The starting design is a 64-residue helical minibinder set against an Acinetobacter PadR N-terminal domain-containing protein, a transcription regulator.

Target: MQSRKTQRQRGFGHGGLRLVVLHFLSQQPRHGYELIKVIGELTKDLYRPSPGVLYPLLAELEQKQLIKQCPAEGDGRKQCYQLTAAGRQRYQEEELQIEQLLQHVLRWTKYPKLVVQAIEDFRYELHDHLSQHALDDEQAQKFVLILKQTLEQVKQL

Starting design: SKEERLERLLDFLMMLLIAAKDNEKLSKEVHKLFEYVFVNGDDLTDEEIEEAEEIAEKLRKKIF

Structure prediction before any mutation:
């Protein structure tokens, strides 16, 4: 049942970093430092893979024969990585999972710091208020209605 | 499902990364945990996921 990991890959399954690496190598060959750069750009610099994690992942993908180093041309130090035929096939098999992951990552970048801070401020102030003011049943019903209406207004943005 | 649990954890850790952006120490701790979860995905055991969730909650309390 070696393909179980492949069947379970949805968005972040089986290592989201692996799926993002396959995505960028499907576009063109790239050096490891280029992968760090384009993954950072994808996430609006919310996340940049550390070299200590990325290069072992690349070594694992190479050991599994899904990627290989590019042939040297004029300068052996300019090695890059590219998909093998097996790697291209794996990319095609996981293309829906990769697309779902990329869409999920894009949602992260739409989460501006202002909104995150406002949400936390709201939670803190609301908790503080409720710790000092008990709600009876009628007030609790009104509270729930207010939250539902607020959420609906937010969904209309 | 395990995949949905991991997605929620990664979303939560990403929110923590955003919130901790101005705190270098906490930002590095959240980044390390996010990367651990993001790299391993489904290969994490239920126990490892639970441990990551506990650490994430402790980081949330330090950030907020």
């Amino acid at each position: 049942m070696q393909s179980r990991k492949t069947q379970r890959q949805r968005g972040f399954g089986h290592g989201g970093l692996r799926l993002v690496v396959l995505h960028f190598l499907s576009q063109q060959p790239r050096h490891g430092y280029e992968l760090i750069k384009v993954i950072g750009e994808l996430t609006k610099d919310l996340y940049r893979p550390s070299p200590g994690v990325l290069y072992p992942l690349l070594a694992e993908l190479e050991q599994k024969q899904l990627i290989k180093q590019c042939p040297a041309e004029g300068d052996g130090r300019k090695q890059c990585y590219q998909l093998t035929a097996a790697g291209r096939q794996r990319y095609q098999e996981e293309e829906l999972q990769i697309e779902q992951l990329l869409q999920h990552v894009l949602r992260w970048t739409k989460y501006p710091k202002l909104v995150v801070q406002a949400i936390e401020d709201f939670r803190y102030e609301l908790h503080d208020h409720l710790s000092q003011h008990a709600l009876d049943d009628e007030q609790a019903q009104k509270f729930v209605l207010i939250l539902k209406q607020t959420l609906e207004q937010v969904k209309q943005l | 499902s395990k995949e949905e649990r991991l997605e929620r954890l990664l979303d939560f850790l990403m929110m923590l990364l955003i919130a901790a952006k101005d705190n270098e120490k906490l930002s590095k701790e959240v980044h390390k945990l996010f990367e651990y979860v993001f790299v391993n995905g489904d290969d994490l055991t239920d126990e490892e996921i639970e441990e990551a969730e506990e650490i994430a909650e402790k980081l949330r309390k330090k950030i907020f």

The binder's first helix lies along target Leu46, His104 and Trp108, its second covers target Leu17, Tyr47 and Val53, and its tail reaches target Glu120. All structures and binding outcomes here are computed rather than measured. Mutations are always in the binder, and each variant is compared with the working design, the best so far.

Q: Should Glu3 to Trp with Phe38 to Tyr be avoided?

A: Yes, predicted binding drops sharply, leaving no reliable pose. Glu3 has no steady contact, but Phe38 nestles among target Phe12, Gly16, Leu17, Tyr47 and Leu101. An added hydroxyl may suit that largely nonpolar pocket poorly, though either mutation could be responsible.

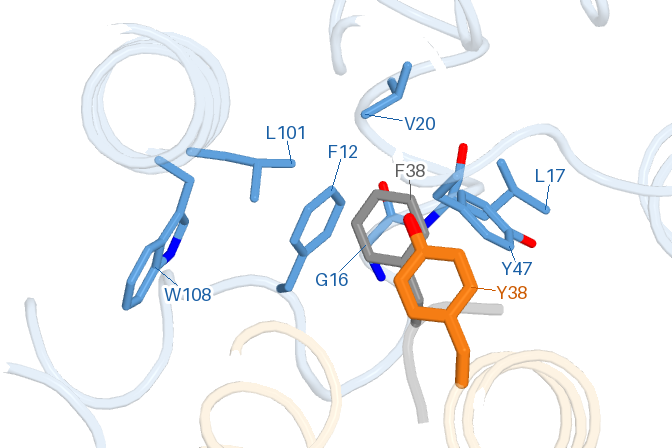
Phe38 to Tyr near target Leu17, Tyr47 and Leu101, with the old side chain gray, the new one orange and target residues blue. In every panel, a dashed line is a polar contact in that particular model; the text follows the consensus of the predictions, so the two can differ.

Q: Judge the variant with Leu17 to Phe and Phe34 to Leu: does binding drop?

A: Yes, steeply in the prediction, and its placement becomes uncertain. Binder Leu17 only grazes target Leu46, while Phe34 rests against target Tyr47 and Trp108. Lost aromatic packing or added bulk could explain it.

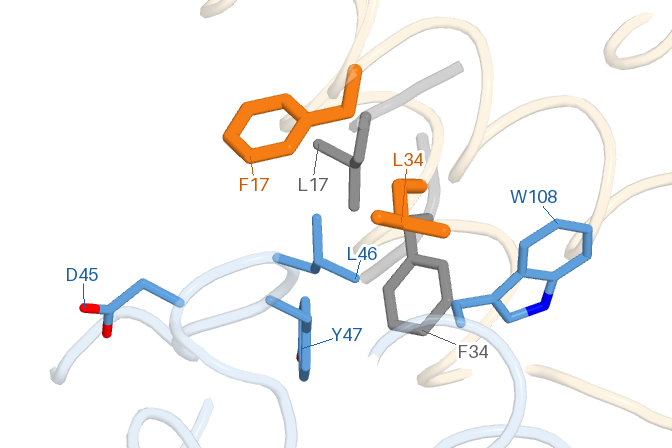
Leu17 to Phe and Phe34 to Leu beside target Leu46, Tyr47 and Trp108.

Q: Does Asp11 to Ser weaken or strengthen the association?

A: It greatly weakens the predicted association. Serine keeps aspartate's hydrogen bonds to target His104 and Trp108, but contacts shift elsewhere: binder Ile18 leaves target Tyr111, and binder His31 loses its bond to target Arg48's backbone. Other contacts form, so the size of the fall is not readily explained.

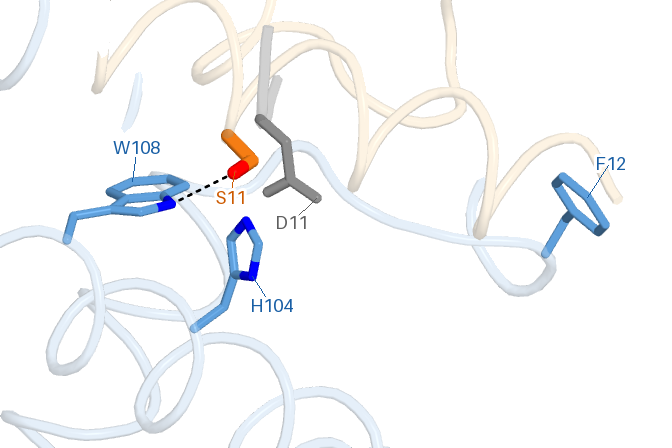
Asp11 to Ser beside target His104 and Trp108.

Q: I'm curious: does Phe38 to Gln leave the target more firmly bound?

A: No, far less firmly in the model, with no dependable pose. This lone mutation suggests that a polar amide cannot replace the ring lying against target Leu17, Tyr47 and Leu101.

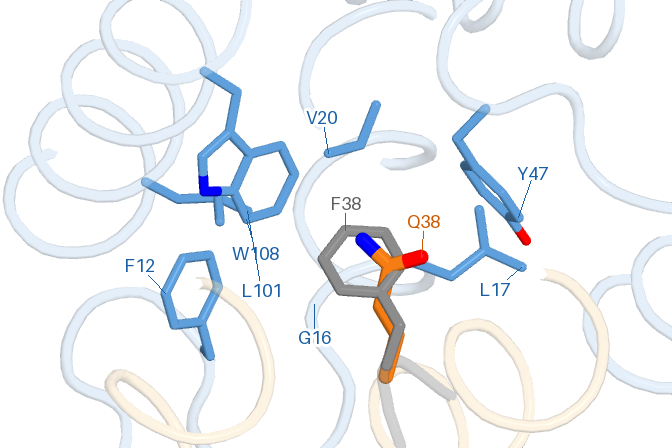
Phe38 to Gln, overlaid on the earlier pose, near target Leu17, Tyr47 and Leu101.

Q: Should I prioritize Met14 to Gln with Phe38 to Ile?

A: No, predicted binding falls heavily and the pose is unresolved. Met14 touches target Leu46 and Trp108, nonpolar company for glutamine. Isoleucine keeps position 38 hydrophobic but may fill the pocket poorly. The two effects cannot be separated.

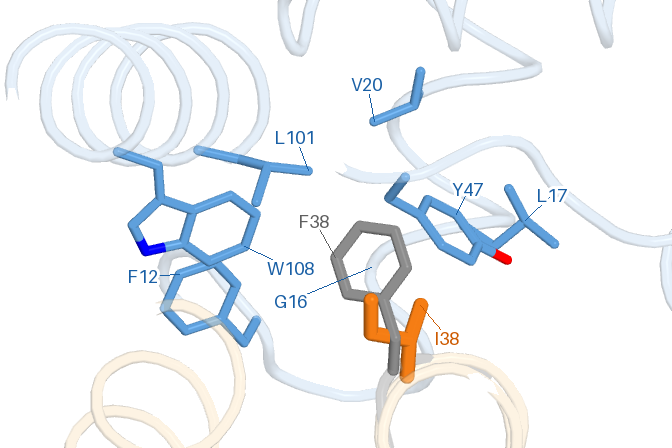
Phe38 to Ile, overlaid on the earlier pose, near target Leu17, Tyr47 and Leu101.

Q: Should Val39 to Ser be avoided?

A: Yes, expected binding plunges, and no clear arrangement emerges. Valine sits against target Leu17 and Val53, which a small polar serine probably leaves poorly covered.

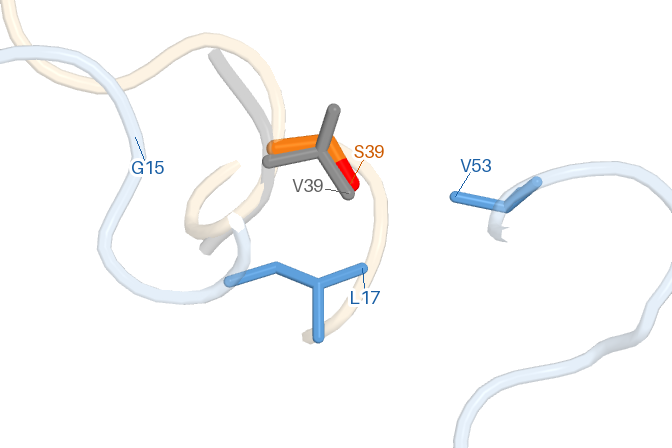
Val39 to Ser, overlaid on the earlier pose, beside target Leu17 and Val53.

Q: Judge the Ser27 to Tyr variant: does binding drop?

A: No, predicted binding climbs. Serine makes no lasting contact, whereas tyrosine hydrogen-bonds to the backbone of target Leu46. Its length apparently brings a hydroxyl within reach of that loop. This becomes the working design.

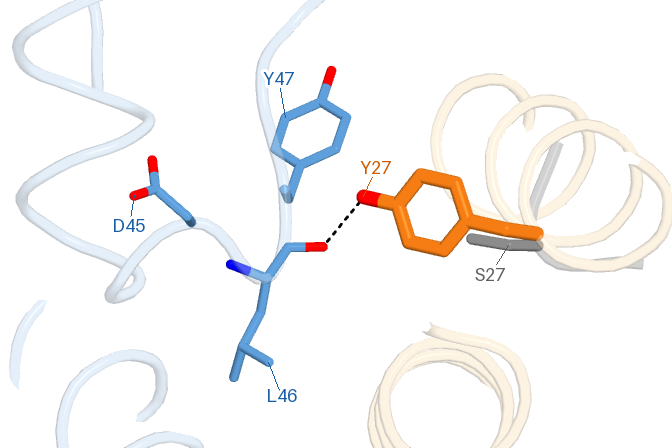
Ser27 to Tyr beside target Asp45, Leu46 and Tyr47.

Q: Does Leu6 to Met with Glu7 to Ser weaken or strengthen the association?

A: It weakens it severely in the model, leaving the pose in doubt. Leu6 has no steady contact, while Glu7 lies against target Phe12 and His104. Serine may be too short to reach them, though neither mutation is tested alone.

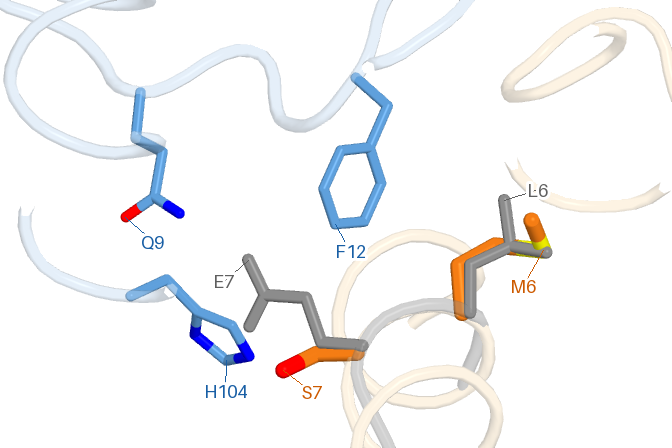
Leu6 to Met and Glu7 to Ser, overlaid on the earlier pose, near target Phe12 and His104.

Q: I'd appreciate your insight: does Tyr27 to Leu with Phe64 to Asp hold the target more firmly?

A: No, the predicted hold is much looser, with no trustworthy placement. Leucine cannot make Tyr27's hydrogen bond. Phe64 leans on target Gln117 and Glu120, where aspartate could meet charge repulsion. Either change may be costly.

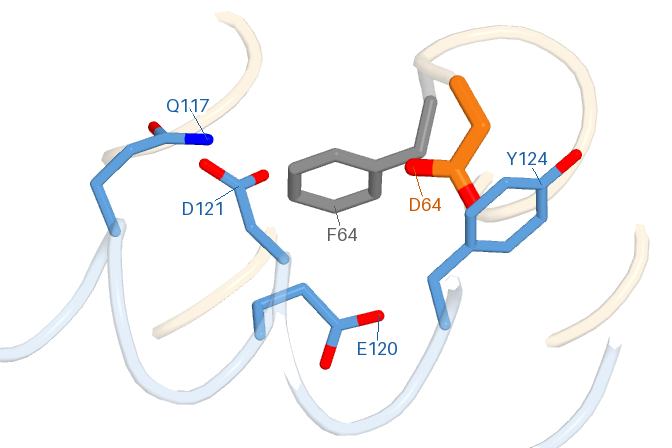
Phe64 to Asp, overlaid on the earlier pose, near target Gln117, Glu120 and Asp121.

Q: Should I prioritize Glu3 to Arg with Asp11 to Ser?

A: Yes, predicted binding rises, and both join the working design. Position 3 moves from target Gln9 to Gln97. Ser11 hydrogen-bonds to target Trp108 and the backbone of His104. Binder Met15 and Ile18 now meet Trp108 in place of Met14 and Phe34. Since Ser11 alone fared badly earlier, its effect seems to depend on context, perhaps Arg3 or Tyr27.

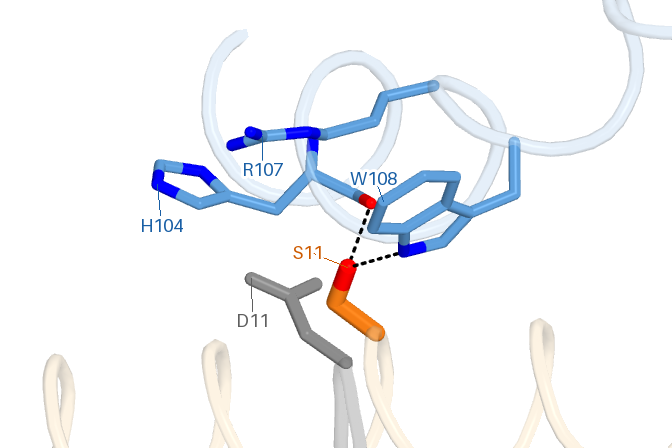
Asp11 to Ser beside target His104, Arg107 and Trp108.

Q: Should Phe34 to Met with Phe64 to Thr be avoided?

A: Yes, computed binding falls a long way, without a settled pose. Phe34 now contacts target Tyr47 and Val105, while Phe64 covers target Gln117, Glu120 and Asp121. Losing either broad ring could be the cause.

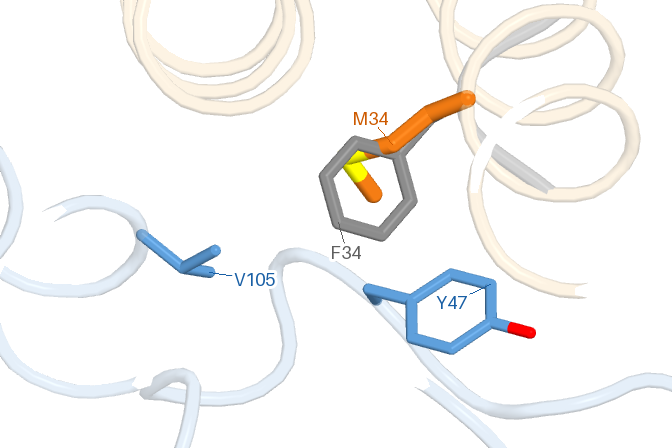
Phe34 to Met, overlaid on the earlier pose, beside target Tyr47 and Val105.

Q: Judge the His31 to Leu variant: does binding drop?

A: Yes, drastically in the prediction, and no convincing pose remains. Histidine rests on target Tyr47 and hydrogen-bonds to target Arg48's backbone. Leucine offers packing but no polar group, which likely matters here.

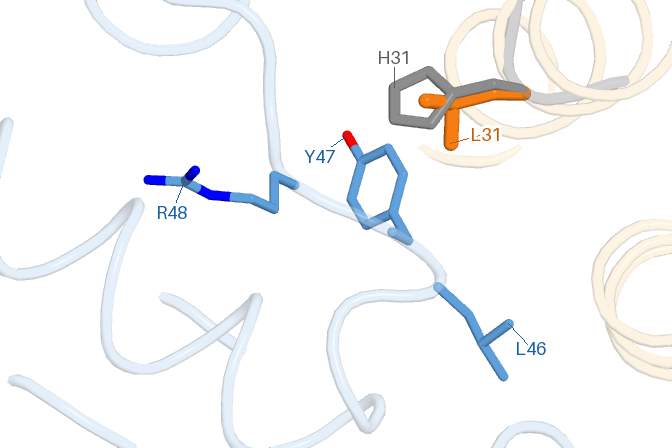
His31 to Leu, overlaid on the earlier pose, beside target Tyr47 and Arg48.

Q: Does Leu17 to Ile with Tyr27 to Leu weaken or strengthen the association?

A: It weakens it greatly in the model, and the pose is unclear. Both original residues touch target Leu46, and Tyr27 now bonds to the backbone of target Asp45 and Leu46. Both Leu27 variants fare badly, consistent with the hydroxyl mattering, but each carries a second mutation.

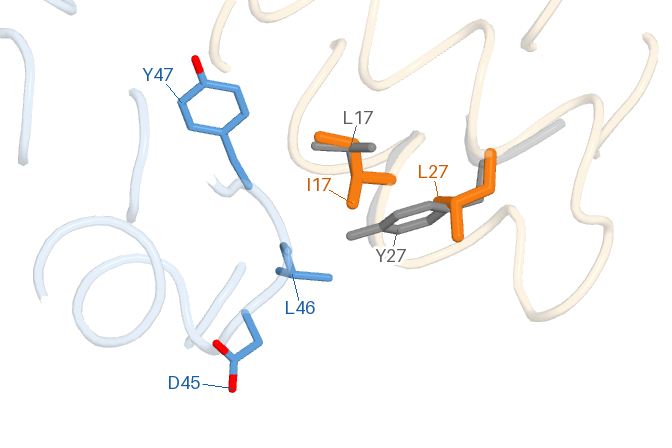
Leu17 to Ile and Tyr27 to Leu, overlaid on the earlier pose, beside target Asp45 and Leu46.

Q: I'm curious whether Arg3 to Asn with Glu35 to Ile holds the target more firmly.

A: No, far less firmly by prediction, with no reliable placement. Glu35 hydrogen-bonds to target Tyr47 and Ser50, which isoleucine's side chain cannot do. Asparagine may also fall short of target Gln97, so the cause is not isolated.

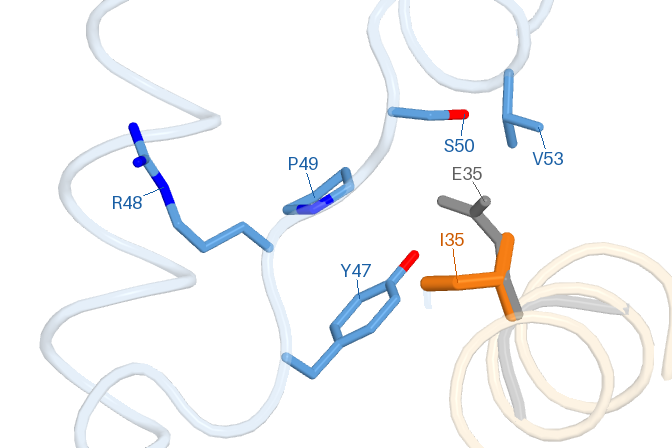
Glu35 to Ile, overlaid on the earlier pose, near target Tyr47, Ser50 and Val53.

Q: Should I prioritize Phe12 to Met with Asp43 to Thr?

A: No, predicted binding falls. Binder Phe12 brushes target Glu120 and Arg123, and Asp43 bonds to target Gly13's backbone; neither replacement keeps a steady contact. Binder Arg60 also loses its salt bridge to target Asp121, which may contribute.

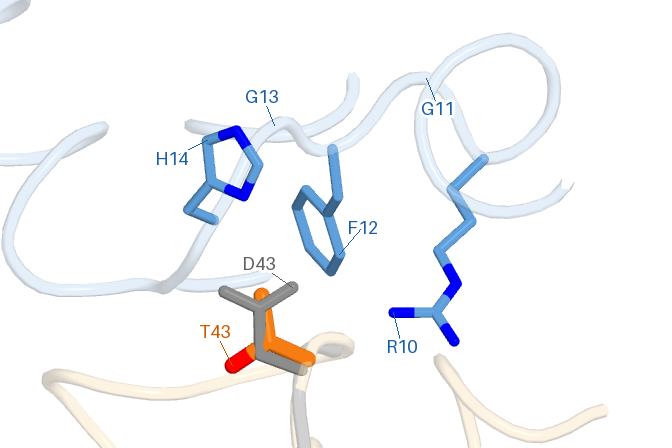
Asp43 to Thr beside target Gly13 and His14.

Q: Should Glu7 to Tyr with Asp43 to Leu be avoided?

A: No, the pair boosts predicted binding, and both are kept. Tyrosine retains glutamate's contacts with target Leu101 and His104 and adds Gln100. Leu43 gives up the bond to target Gly13 and only skims target His14, so that bond appears dispensable. The ring's wider packing is a plausible, though unisolated, source of the gain.

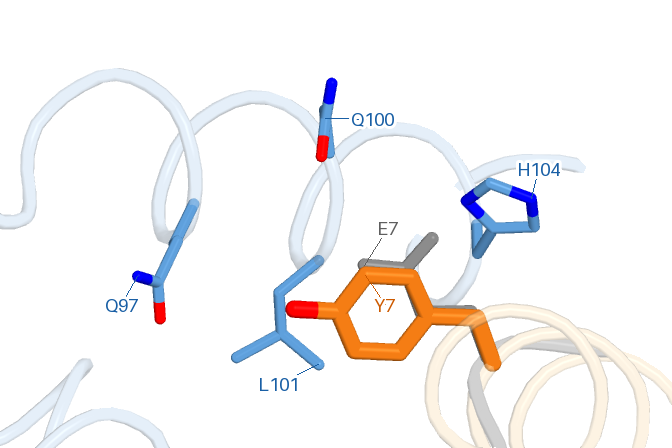
Glu7 to Tyr beside target Gln100, Leu101 and His104.

That variant is the best overall, carrying Arg3, Tyr7, Ser11, Tyr27 and Leu43. It has a confidently modelled interface and is predicted to bind far better than the start.

Final design: SKRERLYRLLSFLMMLLIAAKDNEKLYKEVHKLFEYVFVNGDLLTDEEIEEAEEIAEKLRKKIF

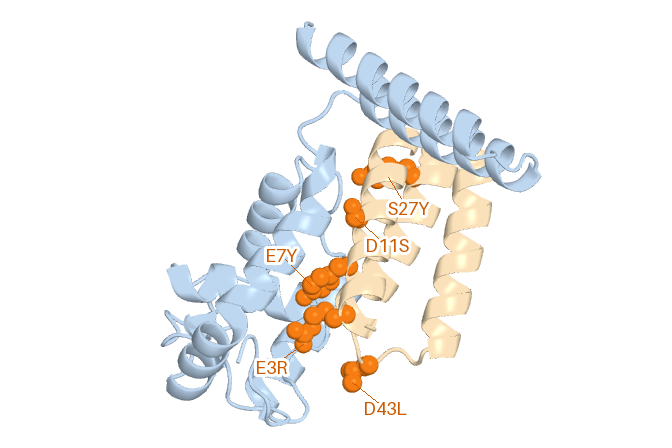
The final complex, with the target pale blue, the binder pale orange and side chains that differ from the start as orange spheres.

For this target, the predictions favor hydrophobic Phe38 and Val39 on the binder, covering the patch around target Leu17. Along the target's loop from Asp45 to Ser50, they favor side chains that both pack and hydrogen-bond: binder Tyr27, His31 and Glu35. Single mutations support positions 27, 31, 38 and 39 most directly.

With less certainty, they favor Arg3, Tyr7 and Ser11 together along the target helix from Gln97 to Trp108, and keeping Met14, Leu17, Phe34 and Phe64. Binder Ile18 adds nonpolar packing, while Asp22 and Arg60 pair with opposite charges on the target. The predictions argue against polar replacements at 38 and 39, against removing hydrogen-bonding groups facing the loop, and against assuming that Ser11 helps on its own.